The target is a ubiquitin-like domain-containing protein from Gnathostomata.

Target sequence: MGRTYQVSVIGMQGEKKTIDVANSEEEFNNMTVEKFKKKLAEKLPQEASDLSALRLLYTSKQLNDTDKFSDHGIKDKAIICIIIRLPGGR

Starting nanobody, numbered sequentially along the chain: EVQLLESGGGLVQPGGSLRLSCAASGRTFDIIVMAWFRQAPGKERELVSEIFGNGITVYADSVKGRFTISRDNSKNTLYLQMNSLKPEDTAVYYCNAASRRIRAGDIYWGQGTLVTVSS

Every structure and binding outcome described here is a computed prediction, not a measurement.

The first variant combines Ile56Met and Val58Ala in the nanobody's CDR2 with Gly105Asn in CDR3, and predicted affinity falls sharply. In the parent sequence, Ile56 rests against target Lys16, Val58 grazes target Ile79, and Gly105 has no lasting partner. The variant cannot be placed reliably on the target, so no single swap can be blamed. The starting design remains the parent sequence.

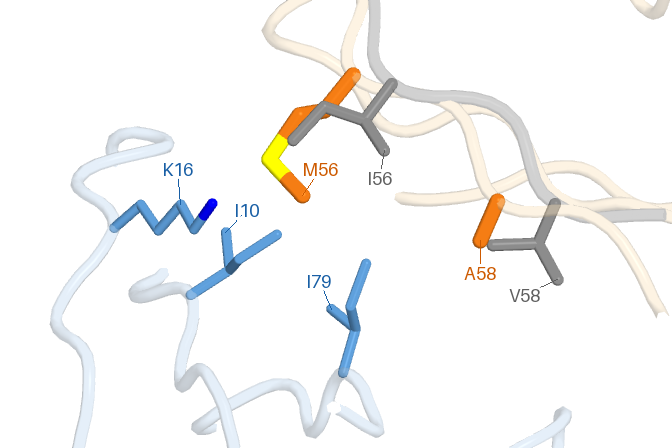
Binder swaps Ile56Met and Val58Ala near target Ile10, Lys16 and Ile79, with old side chains gray, new ones orange and target residues blue. Only one of the repeated predictions is pictured each time, with dashes for its possible hydrogen bonds; some don't hold up in repeat predictions, and the text doesn't count them.

Phe52Tyr and Asn54Phe in CDR2, together with Arg100Pro in CDR3, are predicted to impair binding severely. Binder Phe52 normally lies against target Ile79 and Cys81, while Asn54 skims Ile10, Gly14 and Lys16. Binder Arg100 leans on target Met12 and hydrogen-bonds to its backbone. Proline cannot donate such a bond and also restricts the loop, but with no dependable model of the complex it is only a suspect.

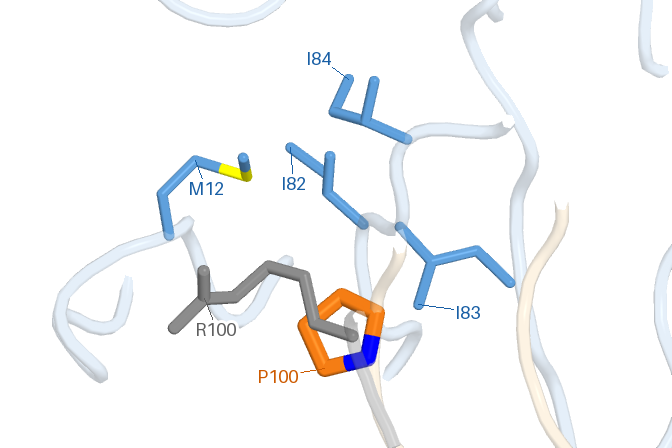
Binder Arg100Pro, laid onto the parent pose, with target Met12, Ile82, Ile83 and Ile84.

A CDR3 variant carrying Arg100Pro, Arg103Leu and Ile107Val is predicted to bind much more weakly. Binder Arg103 only brushes target Leu86 and Gly89 in the parent sequence, and Ile107 is similarly loose near target Leu57 and Ser60 through Gln62. Again no convincing complex forms. Proline at position 100 is common to this variant and the previous one, which strengthens the suspicion without isolating it.

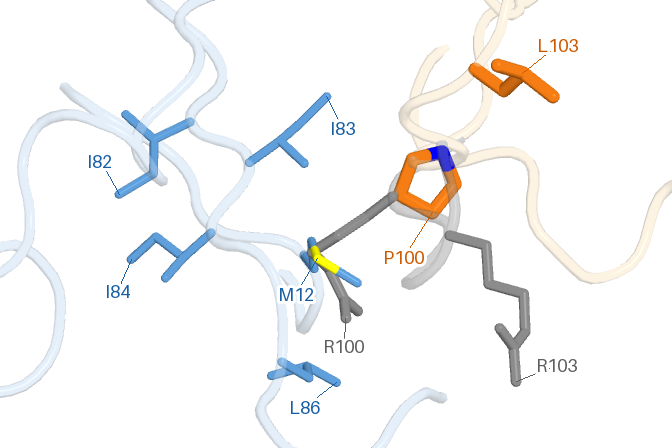
Binder Arg100Pro and Arg103Leu with target Met12, Ile82, Ile83, Ile84 and Leu86.

With Gly53Leu alone, in CDR2, predicted affinity rises greatly. The glycine has no consistent contact, whereas leucine settles against target Gly14, where the lack of a side chain leaves the backbone accessible. Nearby, binder Ile32 and Phe52 now reach target Ile10, and binder Val33 meets target Cys81. The added nonpolar bulk probably fills a vacancy and helps seat CDR1 and CDR2 on this hydrophobic patch. This variant becomes the parent sequence.

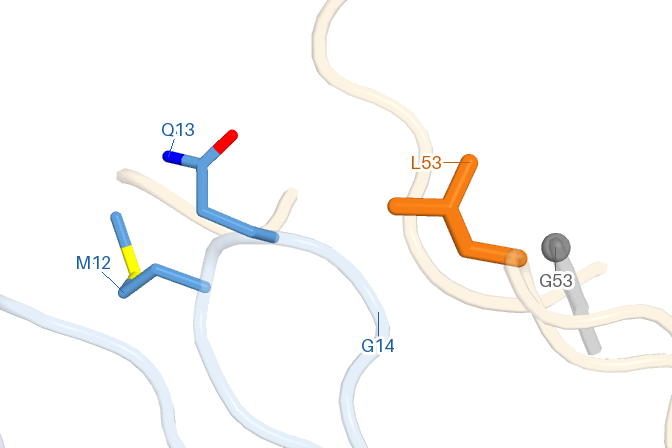
Binder Gly53Leu with target Met12, Gln13 and Gly14.

Combining the reversal Leu53Gly with Arg101Ile and Ile102Phe in CDR3 gives far lower predicted affinity. The reversal removes the side chain that covers target Gly14. The other swaps alter binder Arg101, which lies against target Met12 and Leu86, and binder Ile102, which contacts target Ile83 and Arg85 while pairing its backbone with Ile84 and Leu86. The variant has no trustworthy pose. Losing leucine is probably costly, and the CDR3 swaps may add to that cost.

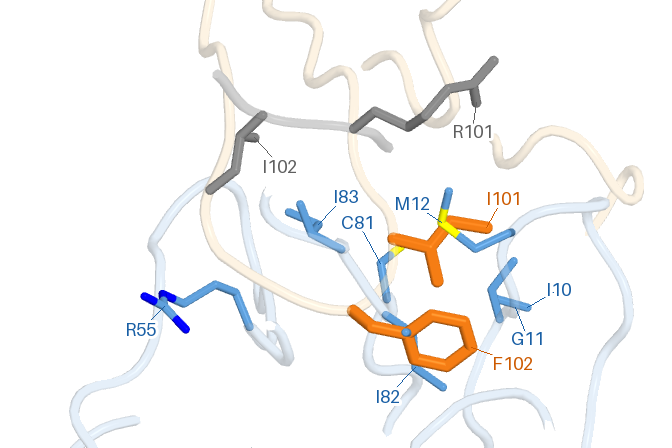
Binder Ile102Phe and Arg101Ile, laid onto the parent pose, with target Ile10 through Met12, Arg55 and Cys81 through Ile83.

The conservative CDR2 swaps Phe52Tyr, Asn54Ser and Ile56Val are together predicted to impair binding. Each new residue keeps its predecessor's partners on the target: tyrosine meets Ile10, Ile79 and Cys81, serine hydrogen-bonds to the Gly14 backbone, and valine touches Lys16. The losses appear elsewhere, as binder Val33, Leu53 and Ile102 part from target Cys81, Gly14 and Arg85, respectively. Small differences in shape may therefore shift the seating of the whole binder.

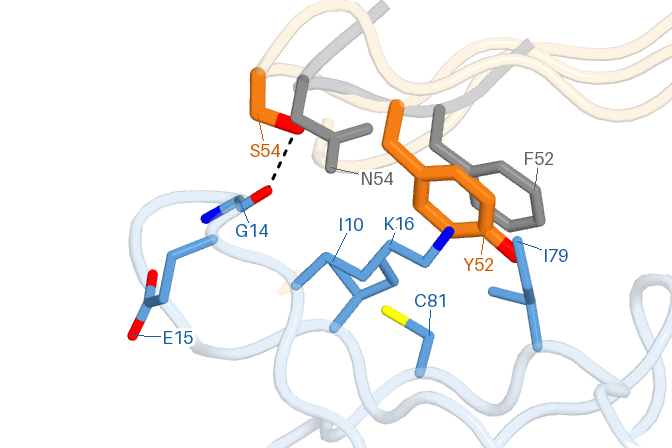
Binder Phe52Tyr and Asn54Ser with target Ile10, Gly14, Glu15, Lys16, Ile79 and Cys81.

Ser99Leu, in CDR3, is predicted to improve binding. Both serine and leucine make only glancing contact with target Ile83, and the one addition is between binder Leu53 and target Gln13. These contacts do little to explain the gain, which might instead come from an effect on the loop's shape. Leu99 joins the parent sequence.

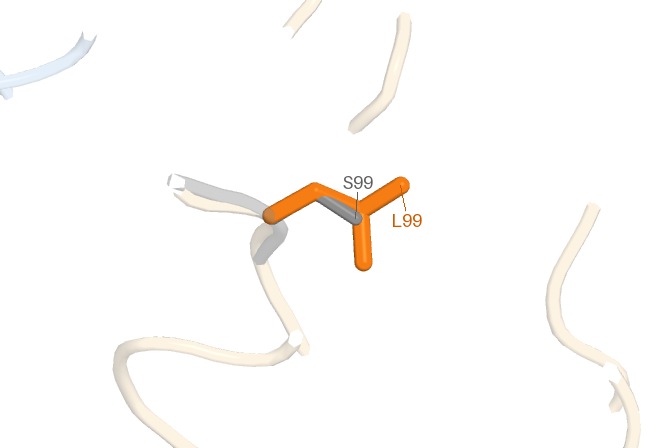
Binder Ser99Leu, with no target residue close enough to be drawn.

Predicted affinity falls steeply when Ile32Leu in CDR1 is joined by Glu50Leu and Ile56Leu in CDR2. In the parent sequence, Ile32 fits against target Ile10 and Cys81, Glu50 just reaches target Thr59, and Ile56 lies along target Lys16. No reliable binding arrangement emerges. Leucine branches differently from isoleucine and may fit less well, although removing the glutamate's charge could also be responsible.

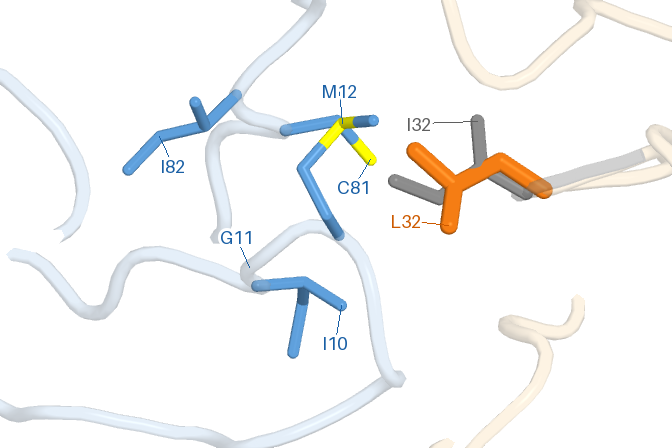
Binder Ile32Leu, laid onto the parent pose, with target Ile10, Gly11, Met12, Cys81 and Ile82.

Gly105Asp leaves predicted affinity essentially unchanged. This CDR3 position goes from having no regular partner to lightly touching target Gln62 and Arg85. An acid near an arginine might seem attractive, but no salt bridge appears, and the swap is not adopted here.

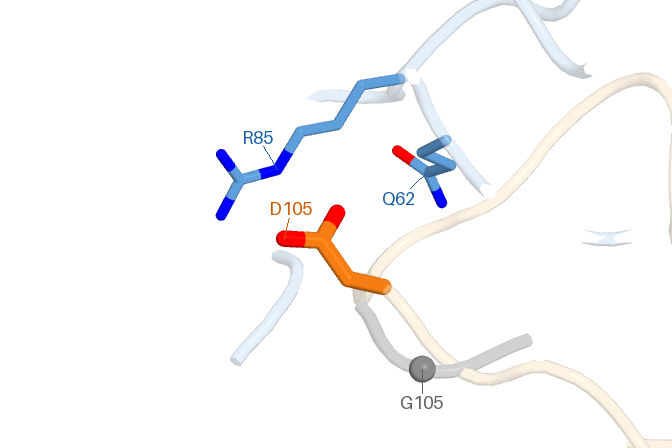
Binder Gly105Asp with target Gln62 and Arg85.

The Ile102Arg variant is predicted to bind far more weakly. Arginine still touches target Ile83, but the contact with target Arg85 disappears, as do the backbone hydrogen bonds to target Ile84 and Leu86. Isoleucine favors an extended backbone and suits a nonpolar neighbor. A flexible, positively charged replacement beside the target's own arginine plausibly disturbs that pairing, showing how a side chain can govern bonds it does not itself make.

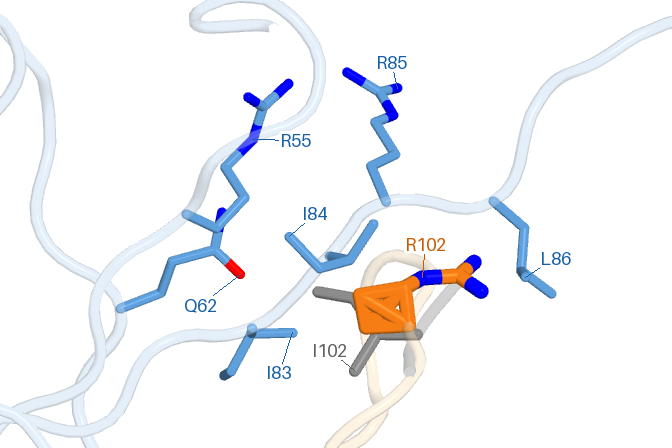
Binder Ile102Arg with target Arg55, Gln62 and Ile83 through Leu86.

Asn96Gln, at the base of CDR3, is predicted to impair binding strongly. Asparagine hydrogen-bonds to target Ser60; glutamine does so too and also reaches that residue's backbone. Binder Leu47 gains contact with target Thr59, while binder Leu53 leaves target Gln13. The contacts do not account for so large a loss. The longer side chain may be accommodated only with strain, and extra hydrogen bonding is no guarantee of higher predicted affinity.

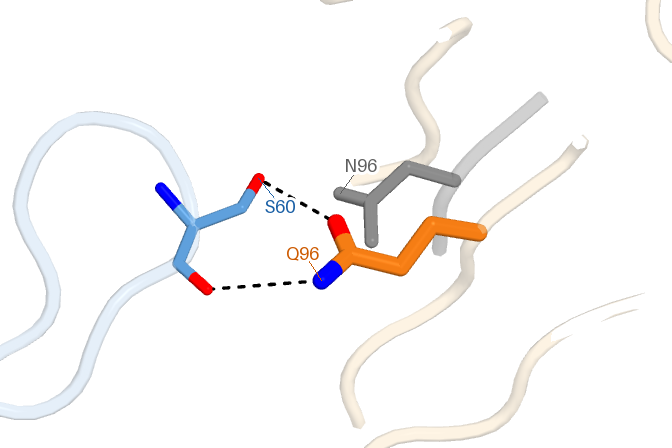
Binder Asn96Gln with target Ser60.

Arg100Tyr makes no appreciable difference to predicted affinity. Tyrosine gives up the hydrogen bond to the target's Met12 backbone but spreads across Gly11, Met12 and Ile82 through Ile84, preserving the backbone pairing with Ile84. Binder Ile32 gains target Gly11, while binder Leu53, Arg101 and Ile102 each lose some contact. Either these changes cancel or the side chain matters little here. The parent sequence keeps arginine.

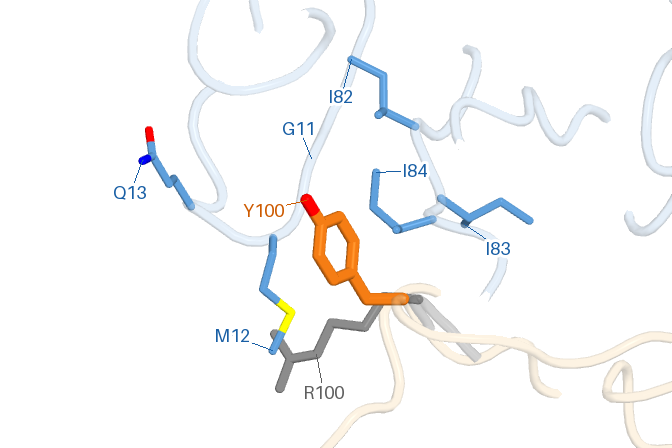
Binder Arg100Tyr with target Gly11 through Gln13 and Ile82 through Ile84.

Predicted affinity is higher with the adjacent CDR3 swaps Ala104Ser, Gly105Asp and Asp106Gly. Binder position 104 trades a faint contact with target Arg90 for one with Gln62, and Asp105 now hydrogen-bonds to target Gln62 through its own backbone. Position 106 stays clear of the target, and binder Leu53 loses target Gln13. Since Gly105Asp alone changed little, the gain seems to need at least one of its neighbors, perhaps because moving the glycine lets the loop turn differently. All three swaps enter the parent sequence.

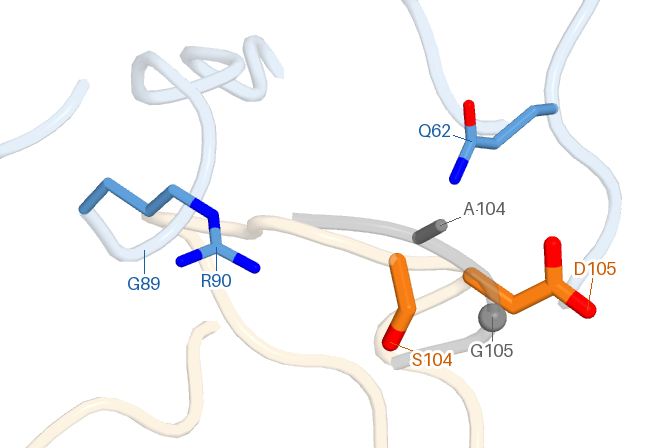
Binder Ala104Ser and Gly105Asp with target Gln62, Gly89 and Arg90.

A variant with Leu53Phe, Asn96Arg and Ile102Met is predicted to bind much more weakly. Phenylalanine still covers target Gly14, arginine bonds to the backbone of target Ser60, and methionine keeps the pairing with target Ile84 and Leu86 but loses Arg85. Binder Ile32, Val33 and Ala98 lose target Ile10, Cys81 and Leu57, respectively. As with Asn96Gln, binder Leu47 meets target Thr59, hinting that a longer residue at 96 shifts the interface, though the other swaps may contribute.

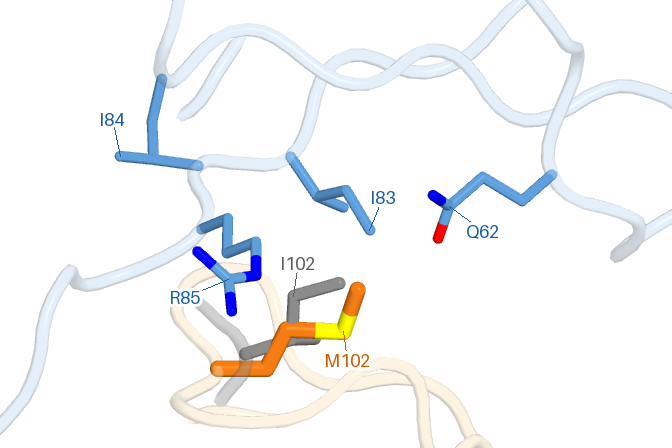
Binder Ile102Met with target Gln62, Ile83, Ile84 and Arg85.

With Val33Ile in CDR1, predicted affinity falls. Isoleucine retains the contact with target Cys81, but binder Ile32 separates from target Ile10, and binder Ala98 and Ile107 both separate from target Leu57. The site appears snug enough that one extra carbon holds neighboring surfaces apart.

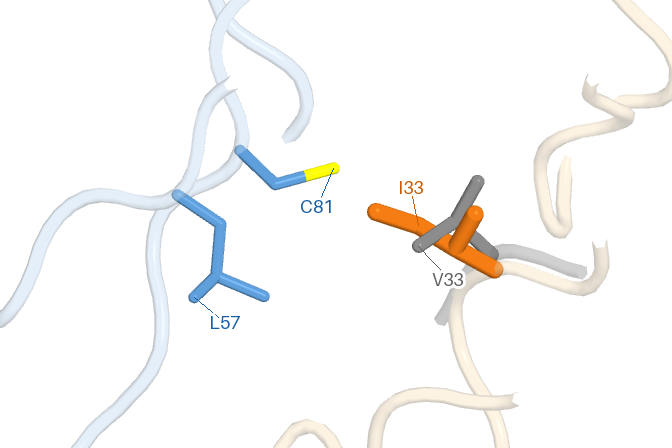
Binder Val33Ile with target Leu57 and Cys81.

Ile32Phe is predicted to impair binding drastically. The CDR1 isoleucine nestles against target Ile10 and Cys81, and with phenylalanine in its place no credible complex is found. A rigid ring is probably too large or the wrong shape for this spot. Together with the earlier variant containing Ile32Leu, this suggests that hydrophobicity alone is insufficient.

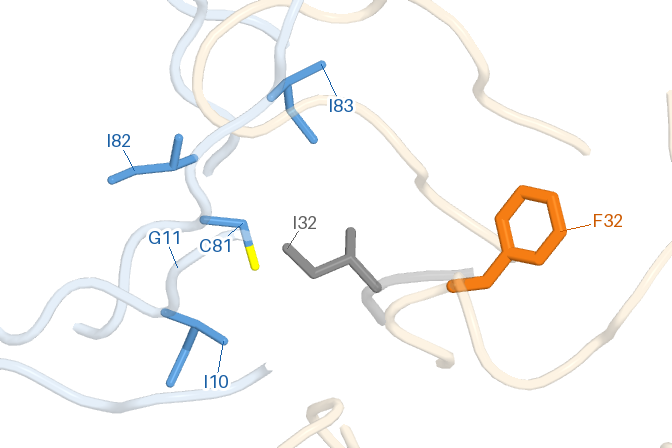
Binder Ile32Phe, laid onto the parent pose, with target Ile10, Gly11 and Cys81 through Ile83.

After Arg100Gly, predicted affinity holds about level. Glycine loses arginine's contacts with target Met12 but keeps the backbone bond to target Ile84. Binder Ile32 shifts from target Ile10 toward Gly11 and Met12, and binder Leu53 also reaches Met12, perhaps compensating; the bond from binder Asp105 to target Gln62 lapses. Arginine, tyrosine and glycine all serve at position 100, so its backbone likely matters most, consistent with the suspicion about proline. The parent sequence is unchanged.

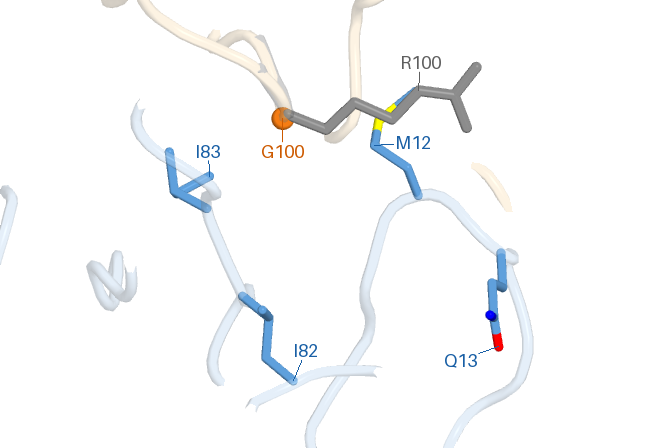
Binder Arg100Gly with target Met12, Gln13, Ile82 and Ile83.

The Leu53Ile variant is predicted to bind about as tightly as the parent sequence. Isoleucine also covers target Gly14. Binder Arg103 gains a backbone bond with target Arg90, while binder Val33 loses target Cys81. Aliphatic bulk seems more important at this CDR2 position than exact branching, and leucine is retained.

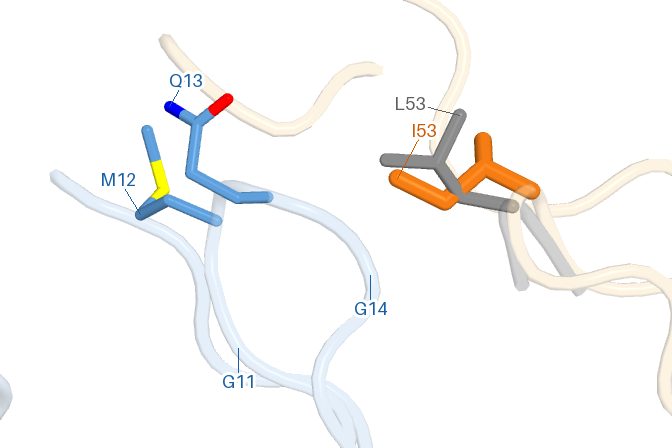
Binder Leu53Ile with target Gly11, Met12, Gln13 and Gly14.

Asp105Ser has little effect on predicted affinity. Serine makes the same backbone hydrogen bond to target Gln62, so the negative charge appears dispensable, in keeping with the neutral result for Gly105Asp alone. Aspartate stays in place.

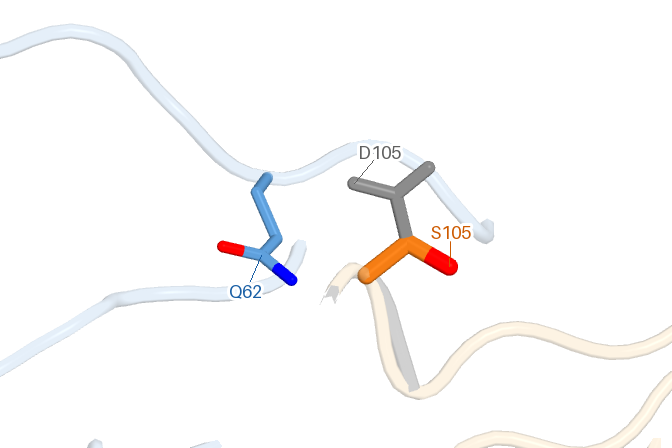
Binder Asp105Ser with target Gln62.

The best design overall carries Gly53Leu, Ser99Leu, Ala104Ser, Gly105Asp and Asp106Gly. Its interface is modeled with confidence, and it is predicted to bind far more tightly than the starting nanobody.

Final sequence: EVQLLESGGGLVQPGGSLRLSCAASGRTFDIIVMAWFRQAPGKERELVSEIFLNGITVYADSVKGRFTISRDNSKNTLYLQMNSLKPEDTAVYYCNAALRRIRSDGIYWGQGTLVTVSS

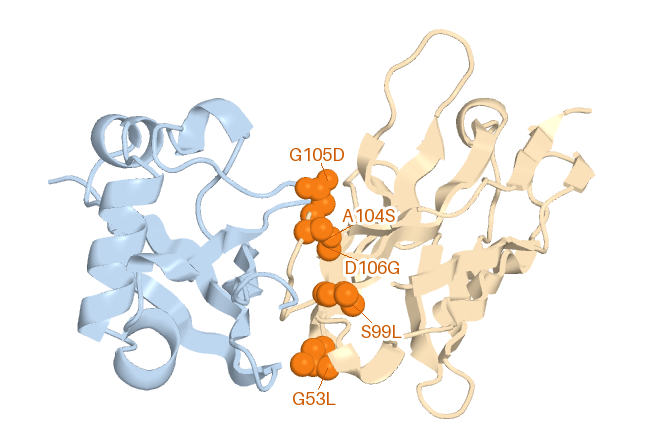
The final complex, with the target pale blue, the binder pale orange and side chains that differ from the start shown as orange spheres.

For this target, the predictions favor closely fitted nonpolar side chains over Ile10, Ile79 and Cys81, supplied by binder Ile32, Val33 and Phe52. They favor leucine or isoleucine at binder position 53 to cover target Gly14, flanked by binder Asn54 bonding to that glycine's backbone and Ile56 resting on target Lys16. At target Ser60, they favor the short amide of binder Asn96, with framework Phe37 alongside, while binder Ala98 and Ile107 cover target Leu57.

They also favor a CDR3 that pairs its backbone with target Ile84 and Leu86, with isoleucine at position 102 and with Arg101 and Arg103 lying against the target's Leu86. Binder Leu99 and the Ser104–Asp105–Gly106 segment are preferred, possibly for their effect on loop shape. Positions 100 and 105 accept varied side chains.

The predictions argue against enlarging binder residues 32, 33 or 96, leaving glycine at 53, or placing arginine at 102. Proline at 100 is also suspect, although it appears only alongside other swaps. Added bulk is favored where it fills a vacancy, and disfavored where the surfaces already fit.